# Designing a nanobody against a Nocardia DUF4254 protein

The target was a DUF4254 domain-containing protein from Nocardia.

Target sequence: MRTSTRTLRPARLTDPSESLFPTGEALLSAIRGHHVGPHPLTSIAYQFGQLHQQQHLHGPARPVCPCRAELSRQTDLWVVDHVPPPHPEATLHSETLATVIDRLAVQQVQAFHLLMNAEPSDPIVHAAWYRLAELVDDYTDLTAAVAHRSRRLPCTARP

Starting nanobody: EVQLVESGGGLVQPGGSLRLSCAASGFTFSDYYMSWVRQAPGKGLEWIGRISDDGSTKYNPSLESLVTISRDNSKNTLYLQMNSLRAEDTATYYCARIGIKISSGLLGFFDYWGQGTTVTVSS

In silico complex, binder last:
Amino acid sequence: MRTSTRTLRPARLTDPSESLFPTGEALLSAIRGHHVGPHPLTSIAYQFGQLHQQQHLHGPARPVCPCRAELSRQTDLWVVDHVPPPHPEATLHSETLATVIDRLAVQQVQAFHLLMNAEPSDPIVHAAWYRLAELVDDYTDLTAAVAHRSRRLPCTARP
Amino acid sequence: EVQLVESGGGLVQPGGSLRLSCAASGFTFSDYYMSWVRQAPGKGLEWIGRISDDGSTKYNPSLESLVTISRDNSKNTLYLQMNSLRAEDTATYYCARIGIKISSGLLGFFDYWGQGTTVTVSS
């Protein structure tokens, strides 16, 4: 659980370490299409959400949309351009940021679908929401570590 | 701070009807799925139903014919209409927000709860 701060902050980006990544809440809101803030990653998260909502409705037999690869590329380019260099001793995370955001979007679509279509006492509903909460915590921990340069994100491909 | 305040409970005769309200504050109400849950004296929590942000509902099948959940996003208010009440419907009724908080029990996806309003069905 993140502790809240009582200090008022302006609505501008004046602390790079605090504003480098959207919060998990902002990301999930963008994935649902409710509030898509100005951060490029929230726009990408929104598009992952739209992609997975469409795929859920049409099932896995549909061809994979090429735009998933494009969203991943856009995310990777943003990371290269904006994430500070890691410390020499930083540990390597096993997945790209694009993969992390993509998984959040998939799990959110699944969890909401199960909530609307299954009995709430069904353990599969609880398990789906538990997994979503874990992924949000993982994203939060990862982005905090990357912003503090103690973790590094994998490099996908050379130019 | 997130607050959910239920109202409208009280004493009602068998066969009667009652409408409960839940006033929400401290968050963007229109972004959240909401739920009603009840707890009869000495019993566990029983899910009544839920309503999506756009108004779509799903109900506990055992209660579906007796209850209607609605919301007014312009007033930040969730409603529960109950009809044909019986003694077994005596309970504390809770408004709950669906979120990403893990807590104990099978209803752990509810991250904030009201303090409840009590409905007593008695002659």

All structures and binding effects described here were predicted by computation, not measured.

## Step 1: p.Asp53Lys and p.Gly105Ser

The binder's Asp53 (numbered sequentially along the chain), in CDR2, lay against target His34 and hydrogen-bonded to it. Gly105, in CDR3, grazed target His126.

Replacing both was expected to reduce affinity, and the variant could not be placed reliably on the target. Lysine may have been a poor substitute for the short hydrogen-bond acceptor, although the serine could also have mattered.

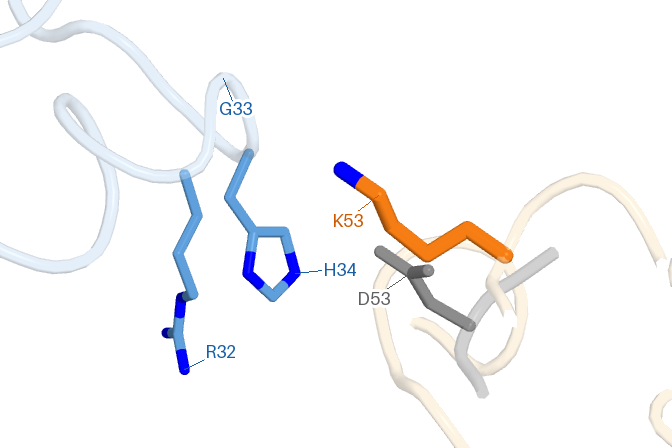
The binder's p.Asp53Lys change, with the old side chain in gray, the new one in orange and target Arg32, Gly33 and His34 in blue. In every panel, a dashed line is a polar contact in that particular model; the description keeps to bonds found in a majority of the models.

## Step 2: p.Asp31Pro and p.Ile98Met

In CDR1, Asp31 hydrogen-bonded to target His34 and, through its backbone, to target Arg32. CDR3's Ile98 rested on target Leu115 and Trp129.

Predicted affinity fell below that of the starting design, and no dependable pose emerged. Proline restricts the backbone and lacks aspartate's polar group, while methionine is more flexible than isoleucine, so either might have disturbed the fit.

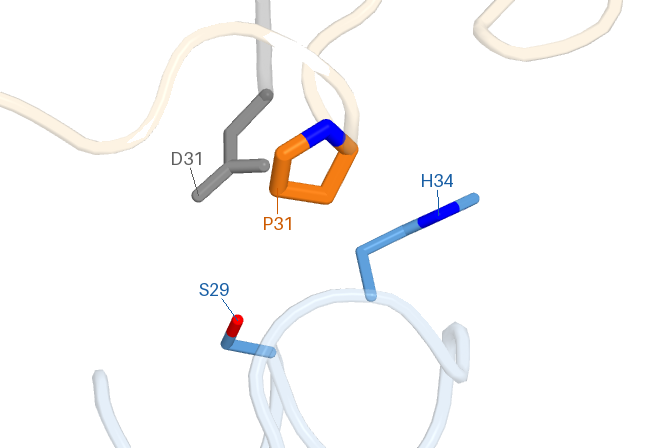
The p.Asp31Pro change with target Ser29 and His34.

## Step 3: p.Tyr33Trp and p.Lys58Leu

Tyr33, in CDR1, covered the target's hydrophobic Phe112, Leu115 and Met116. Lys58, in CDR2, lay against target Met116 and Asn117.

This pair was expected to reduce affinity. The pose was uncertain, but tryptophan may have been too bulky, or leucine ill suited to a partly polar site.

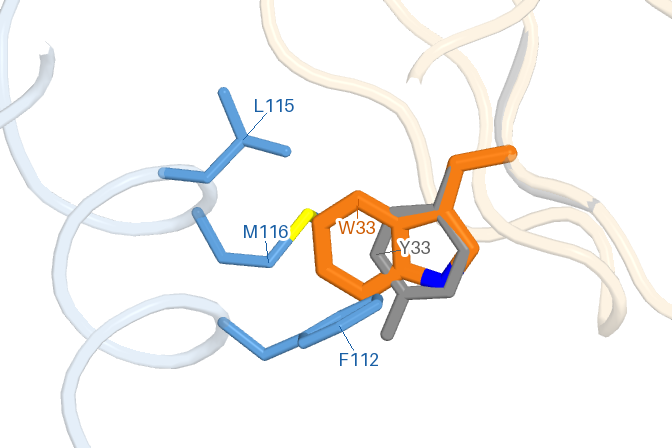
The p.Tyr33Trp change, overlaid on the earlier pose, with target Phe112, Leu115 and Met116.

## Step 4: p.Tyr33Ile and p.Lys58Leu

The same binder residues, both touching target Met116, were changed again, now with isoleucine at position 33.

Expected affinity dropped, so the starting design stayed, and again there was no trustworthy pose. The shared leucine was a possible cause, but so was the loss of tyrosine from both variants.

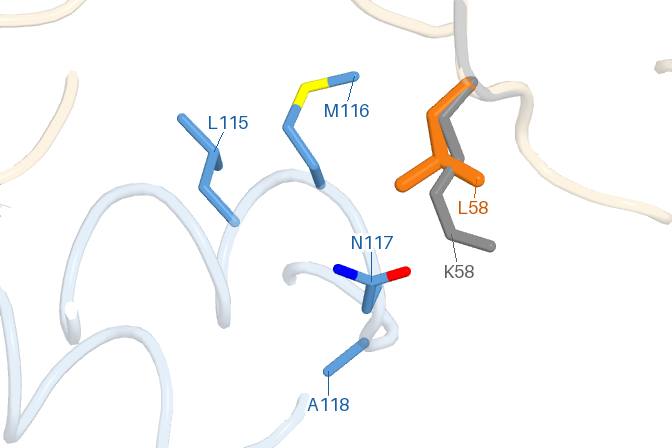
The p.Lys58Leu change, overlaid on the earlier pose, with target Leu115 through Ala118.

## Step 5: p.Asp31Lys and p.Lys101Arg

The binder's Asp31 bonded to target Arg32 and His34, whereas Lys101, in CDR3, had no lasting contact.

Together, the changes were expected to enhance affinity greatly, and the variant became the best design so far.

The nanobody shifted. Its Lys31 hydrogen-bonded to the backbone of target Gly33 and used its own backbone to bond to target His34, while Arg101 formed a salt bridge with target Glu25. Binder Tyr32 now met target His34, and binder Ile100 reached target Glu25 and Ser29. These gains apparently outweighed the losses, which included binder Asp53's hydrogen bond, though neither change could be credited alone.

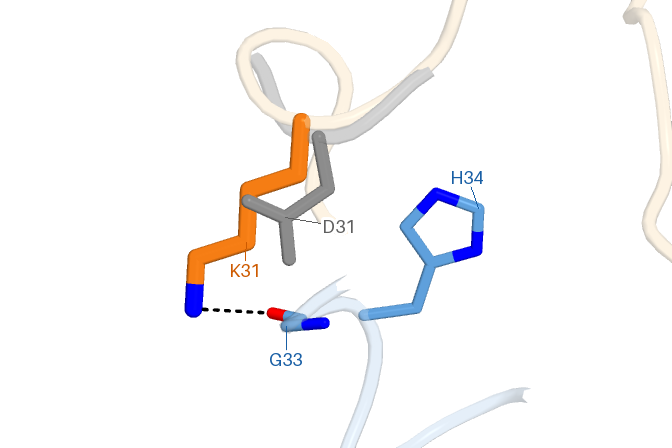
The p.Asp31Lys change with target Gly33 and His34, the old binder overlaid on the new pose.

## Step 6: p.Ile100Leu and p.Gly105Ser

Within CDR3, Ile100 sat against Glu25, Leu28 and Ser29 of a target helix, and Gly105 brushed target His126.

The expected effect was reduced affinity relative to the step 5 design. Leu100 left target Glu25 and reached target Arg32 and Phe112, while Ser105 made no stable contact. The contacts offered no clear explanation, though the loop may have needed glycine's flexibility.

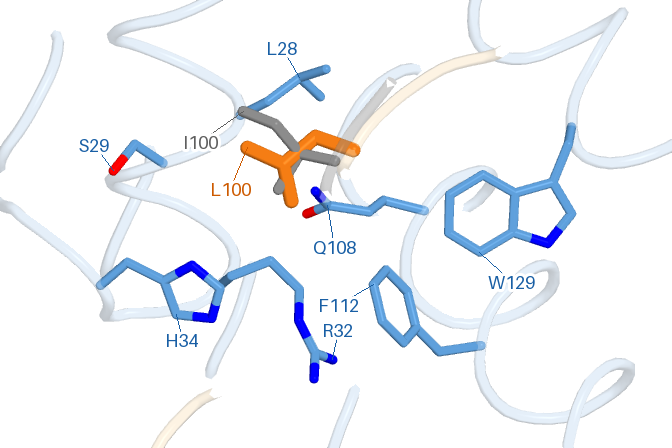
The p.Ile100Leu change amid target residues including Leu28, Ser29, Arg32 and Phe112.

## Step 7: p.Ile100Leu and p.Leu107Pro

The same change to the helix-facing Ile100 was paired with one at CDR3's Leu107, which had no consistent target contact.

This combination was expected to enhance affinity, and both changes were carried forward. Leu100 nestled against target Leu28, Ser29 and Arg32, and its backbone hydrogen-bonded to target Gln108. Binder Arg101 gained contact with target Leu28 and Leu132.

Pro107 stayed off the target but may have stiffened the loop usefully. Since Leu100 also appeared in step 6, the accompanying changes probably decided the difference.

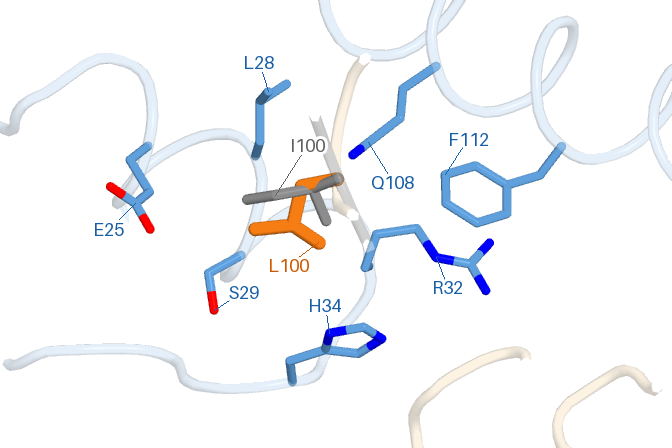
The p.Ile100Leu change amid target residues including Leu28, Ser29, Arg32 and Gln108.

## Step 8: p.Tyr32Ile and p.Thr57Asn

CDR1's Tyr32 leaned on target His34, and CDR2's Thr57 only skimmed target Met116.

A large reduction in affinity was predicted, with no reliable placement of the binder. Losing the aromatic ring beside the histidine was a plausible cause, although the asparagine could have contributed.

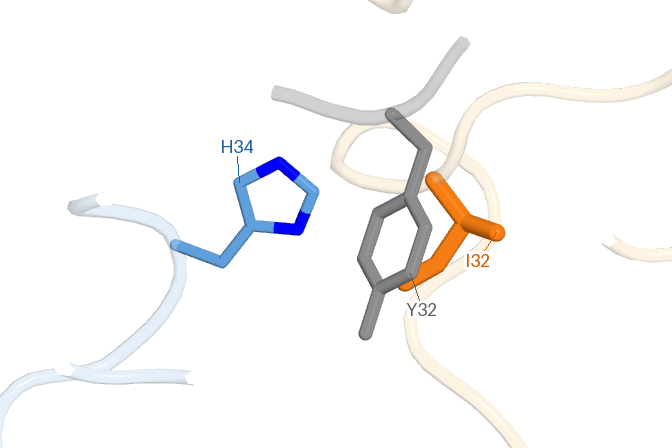
The p.Tyr32Ile change with target His34.

## Step 9: p.Lys31Asp and p.Arg101Lys

These changes restored the starting residues at both positions. In the best design so far, Lys31 engaged target His34, while Arg101 lay along target Leu28, Leu132 and Val136, its salt bridge now made with target Asp137.

The reversal was expected to reduce affinity sharply. The pose moved, and although Asp31 regained its backbone bond to target Arg32, Lys101 found no stable partner. Binder Tyr32 lost target His34, and binder Leu100 lost its bond to target Gln108. As in step 5, the Lys31 and Arg101 pair seemed to support contacts beyond its own.

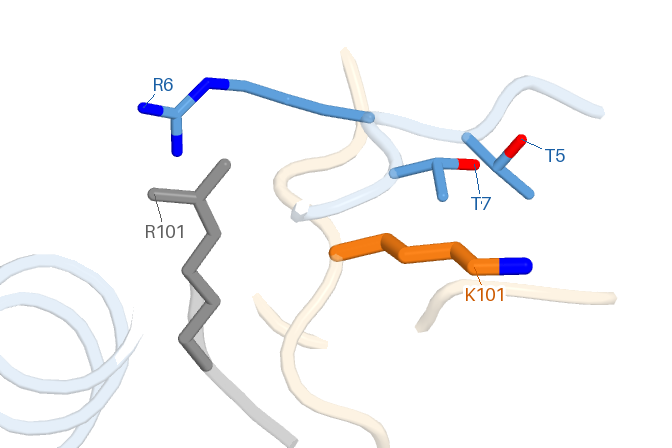
The p.Arg101Lys change with target Thr5, Arg6 and Thr7, the old binder overlaid on the new pose.

## Step 10: p.Lys31Asp and p.Phe109Leu

Binder Lys31 touched target His34, and CDR3's Phe109 sat among target Leu115, Val125, His126 and Trp129.

Expected affinity fell steeply, and the binding geometry was unresolved. Leucine may have filled this largely hydrophobic site less well than a ring, but the charge reversal at binder position 31 could equally have been responsible.

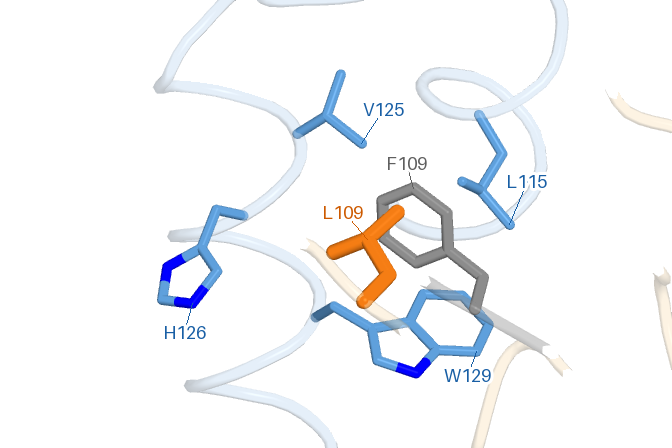
The p.Phe109Leu change with target Leu115, Val125, His126 and Trp129.

## Step 11: p.Ser104Arg and p.Leu106Ser

Neither Ser104 nor Leu106, both in CDR3, kept up any target contact in the best design so far.

Changing them was expected to enhance affinity, and both changes were kept. The new side chains made no steady contacts either, and binder Arg101 lost its salt bridge with target Asp137, so the contacts did not explain the gain.

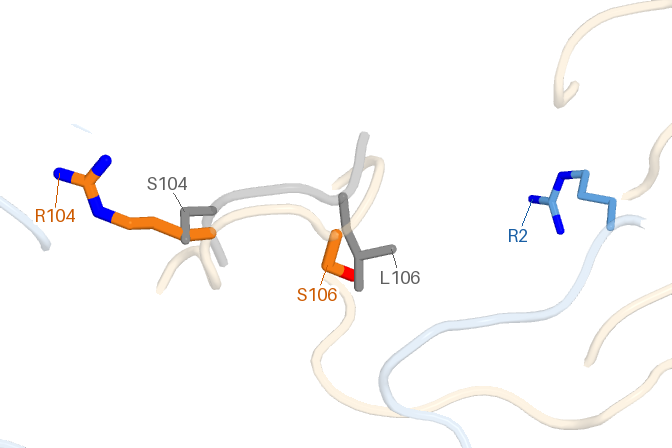
The p.Ser104Arg and p.Leu106Ser changes with target Arg2.

## Step 12: p.Ser56Arg and p.Phe109Tyr

Ser56, in CDR2, lightly touched target Met116, while binder Phe109 occupied its site around target Val125 and Trp129.

Affinity was expected to remain about the same, so the step 11 design stayed. Arg56 merely grazed target Met116 and Asn117. Tyr109 kept target Leu115 and Trp129 but lost Val125 and His126, a loss perhaps offset by a new hydrogen bond between binder Tyr32 and target His34.

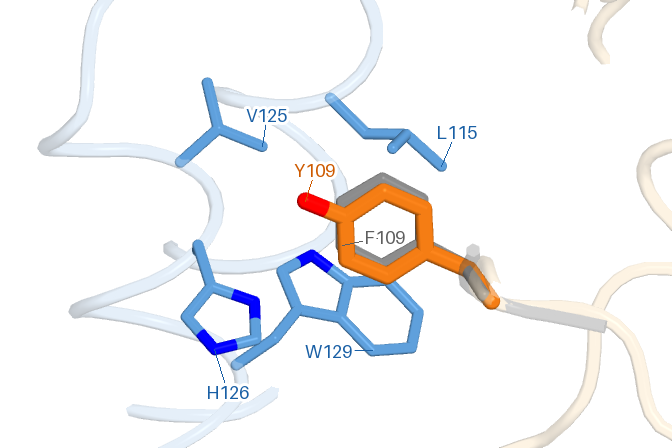
The p.Phe109Tyr change with target Leu115, Val125, His126 and Trp129.

## Step 13: p.Lys58Leu and p.Phe109Tyr

Binder Lys58 now ran along target Met116 and Pro120 and hydrogen-bonded to the backbone of target Ala118. Binder Phe109 still touched target Leu115, Val125, His126 and Trp129.

The prediction was for greatly reduced affinity. In a shifted pose, Leu58 had no lasting contact and Tyr109 retained only target Trp129. Because the tyrosine had been tolerated in step 12, losing lysine's reach and hydrogen bond seemed the likelier cause.

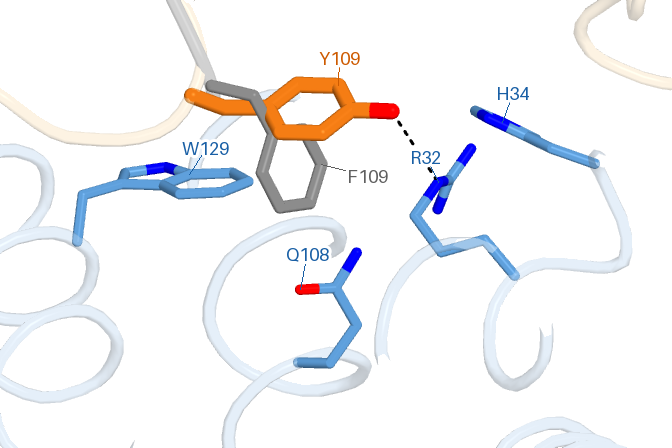
The p.Phe109Tyr change with target Arg32, His34, Gln108 and Trp129, the old binder overlaid on the new pose.

## Step 14: p.Ile98Thr and p.Phe109Tyr

CDR3's Ile98 and Phe109 both pressed against target Leu115.

Replacing them was expected to reduce affinity substantially, and no convincing pose was found. Both new side chains carried hydroxyl groups, which may have been costly to bury against a hydrophobic surface.

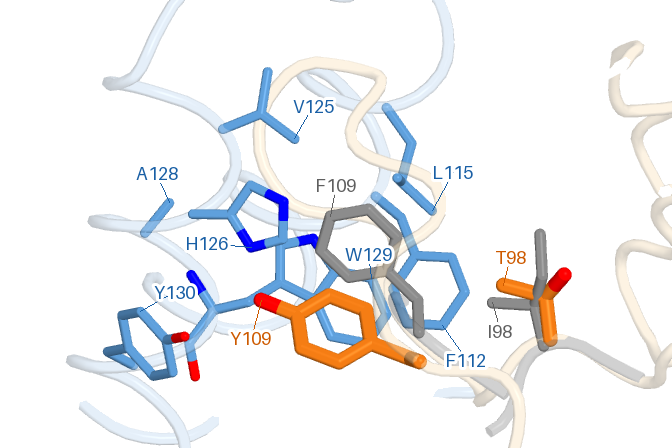
The p.Ile98Thr and p.Phe109Tyr changes, overlaid on the earlier pose, with target residues including Leu115, Val125 and Trp129.

## Step 15: p.Lys58Tyr and p.Ser103Asp

Binder Lys58 bonded to the target backbone at Ala118, whereas CDR3's Ser103 had no regular partner.

Expected affinity dropped markedly. Yet Tyr58 spread across target Met116 through Glu119 and hydrogen-bonded to the latter's backbone, and binder Arg104 gained a salt bridge with target Asp137. These favorable-looking contacts left the decline unexplained.

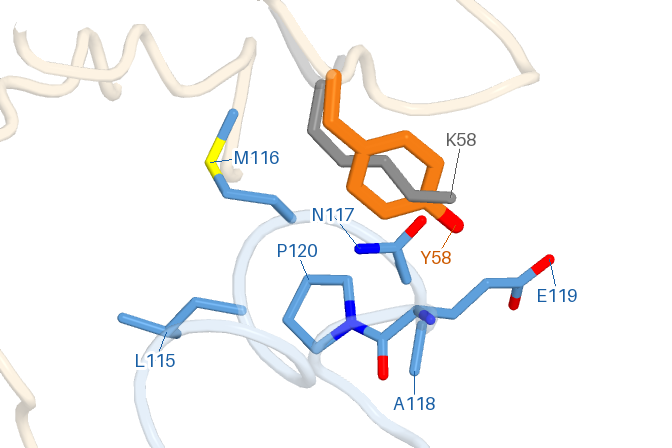
The p.Lys58Tyr change with target Leu115 through Pro120.

## The resulting design and what the target favored

The best design overall came from step 11 and carried p.Asp31Lys, p.Ile100Leu, p.Lys101Arg, p.Ser104Arg, p.Leu106Ser and p.Leu107Pro. Its interface was modelled with confidence, and its expected affinity was far above the starting design's.

Final nanobody: EVQLVESGGGLVQPGGSLRLSCAASGFTFSKYYMSWVRQAPGKGLEWIGRISDDGSTKYNPSLESLVTISRDNSKNTLYLQMNSLRAEDTATYYCARIGLRISRGSPGFFDYWGQGTTVTVSS

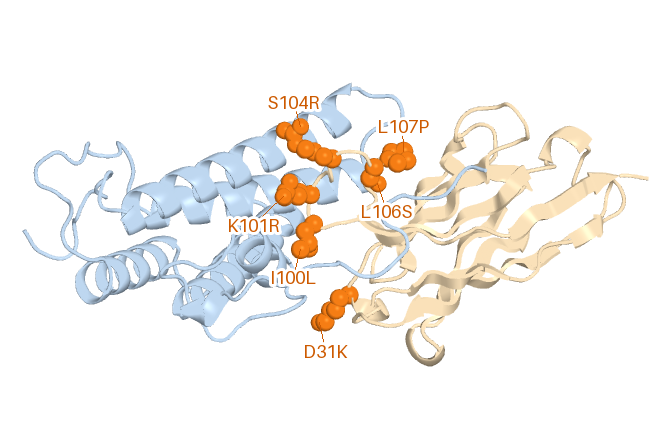
The final complex, with the target in pale blue, the binder in pale orange and side chains that differ from the start as orange spheres.

The predictions favored aromatic and aliphatic side chains over the target's hydrophobic helices. Binder Tyr33 covered target Phe112 and Met116, while binder Ile98, Ile102 and Phe109 together covered target Leu115, Val125, Trp129 and Tyr130. Nearby, the binder's long hydrogen-bond donors Arg50 and Lys58 reached the target backbone, and framework Trp47 and Pro61 met target Pro120.

The clearest preference was for binder Lys31 and Arg101 together. Lys31 and the aromatic Tyr32 engaged target His34, while Leu100 and Arg101 lay against target Leu28. The design also favored keeping Pro107, Arg104 and Ser106 in CDR3, for reasons their contacts did not reveal.

Since changes came in pairs, warnings about single positions remained tentative. Still, the predictions argued against returning to aspartate at binder position 31, replacing Lys58 or Tyr33, removing the rings at 32 or 109, or making 98 and 109 more polar together.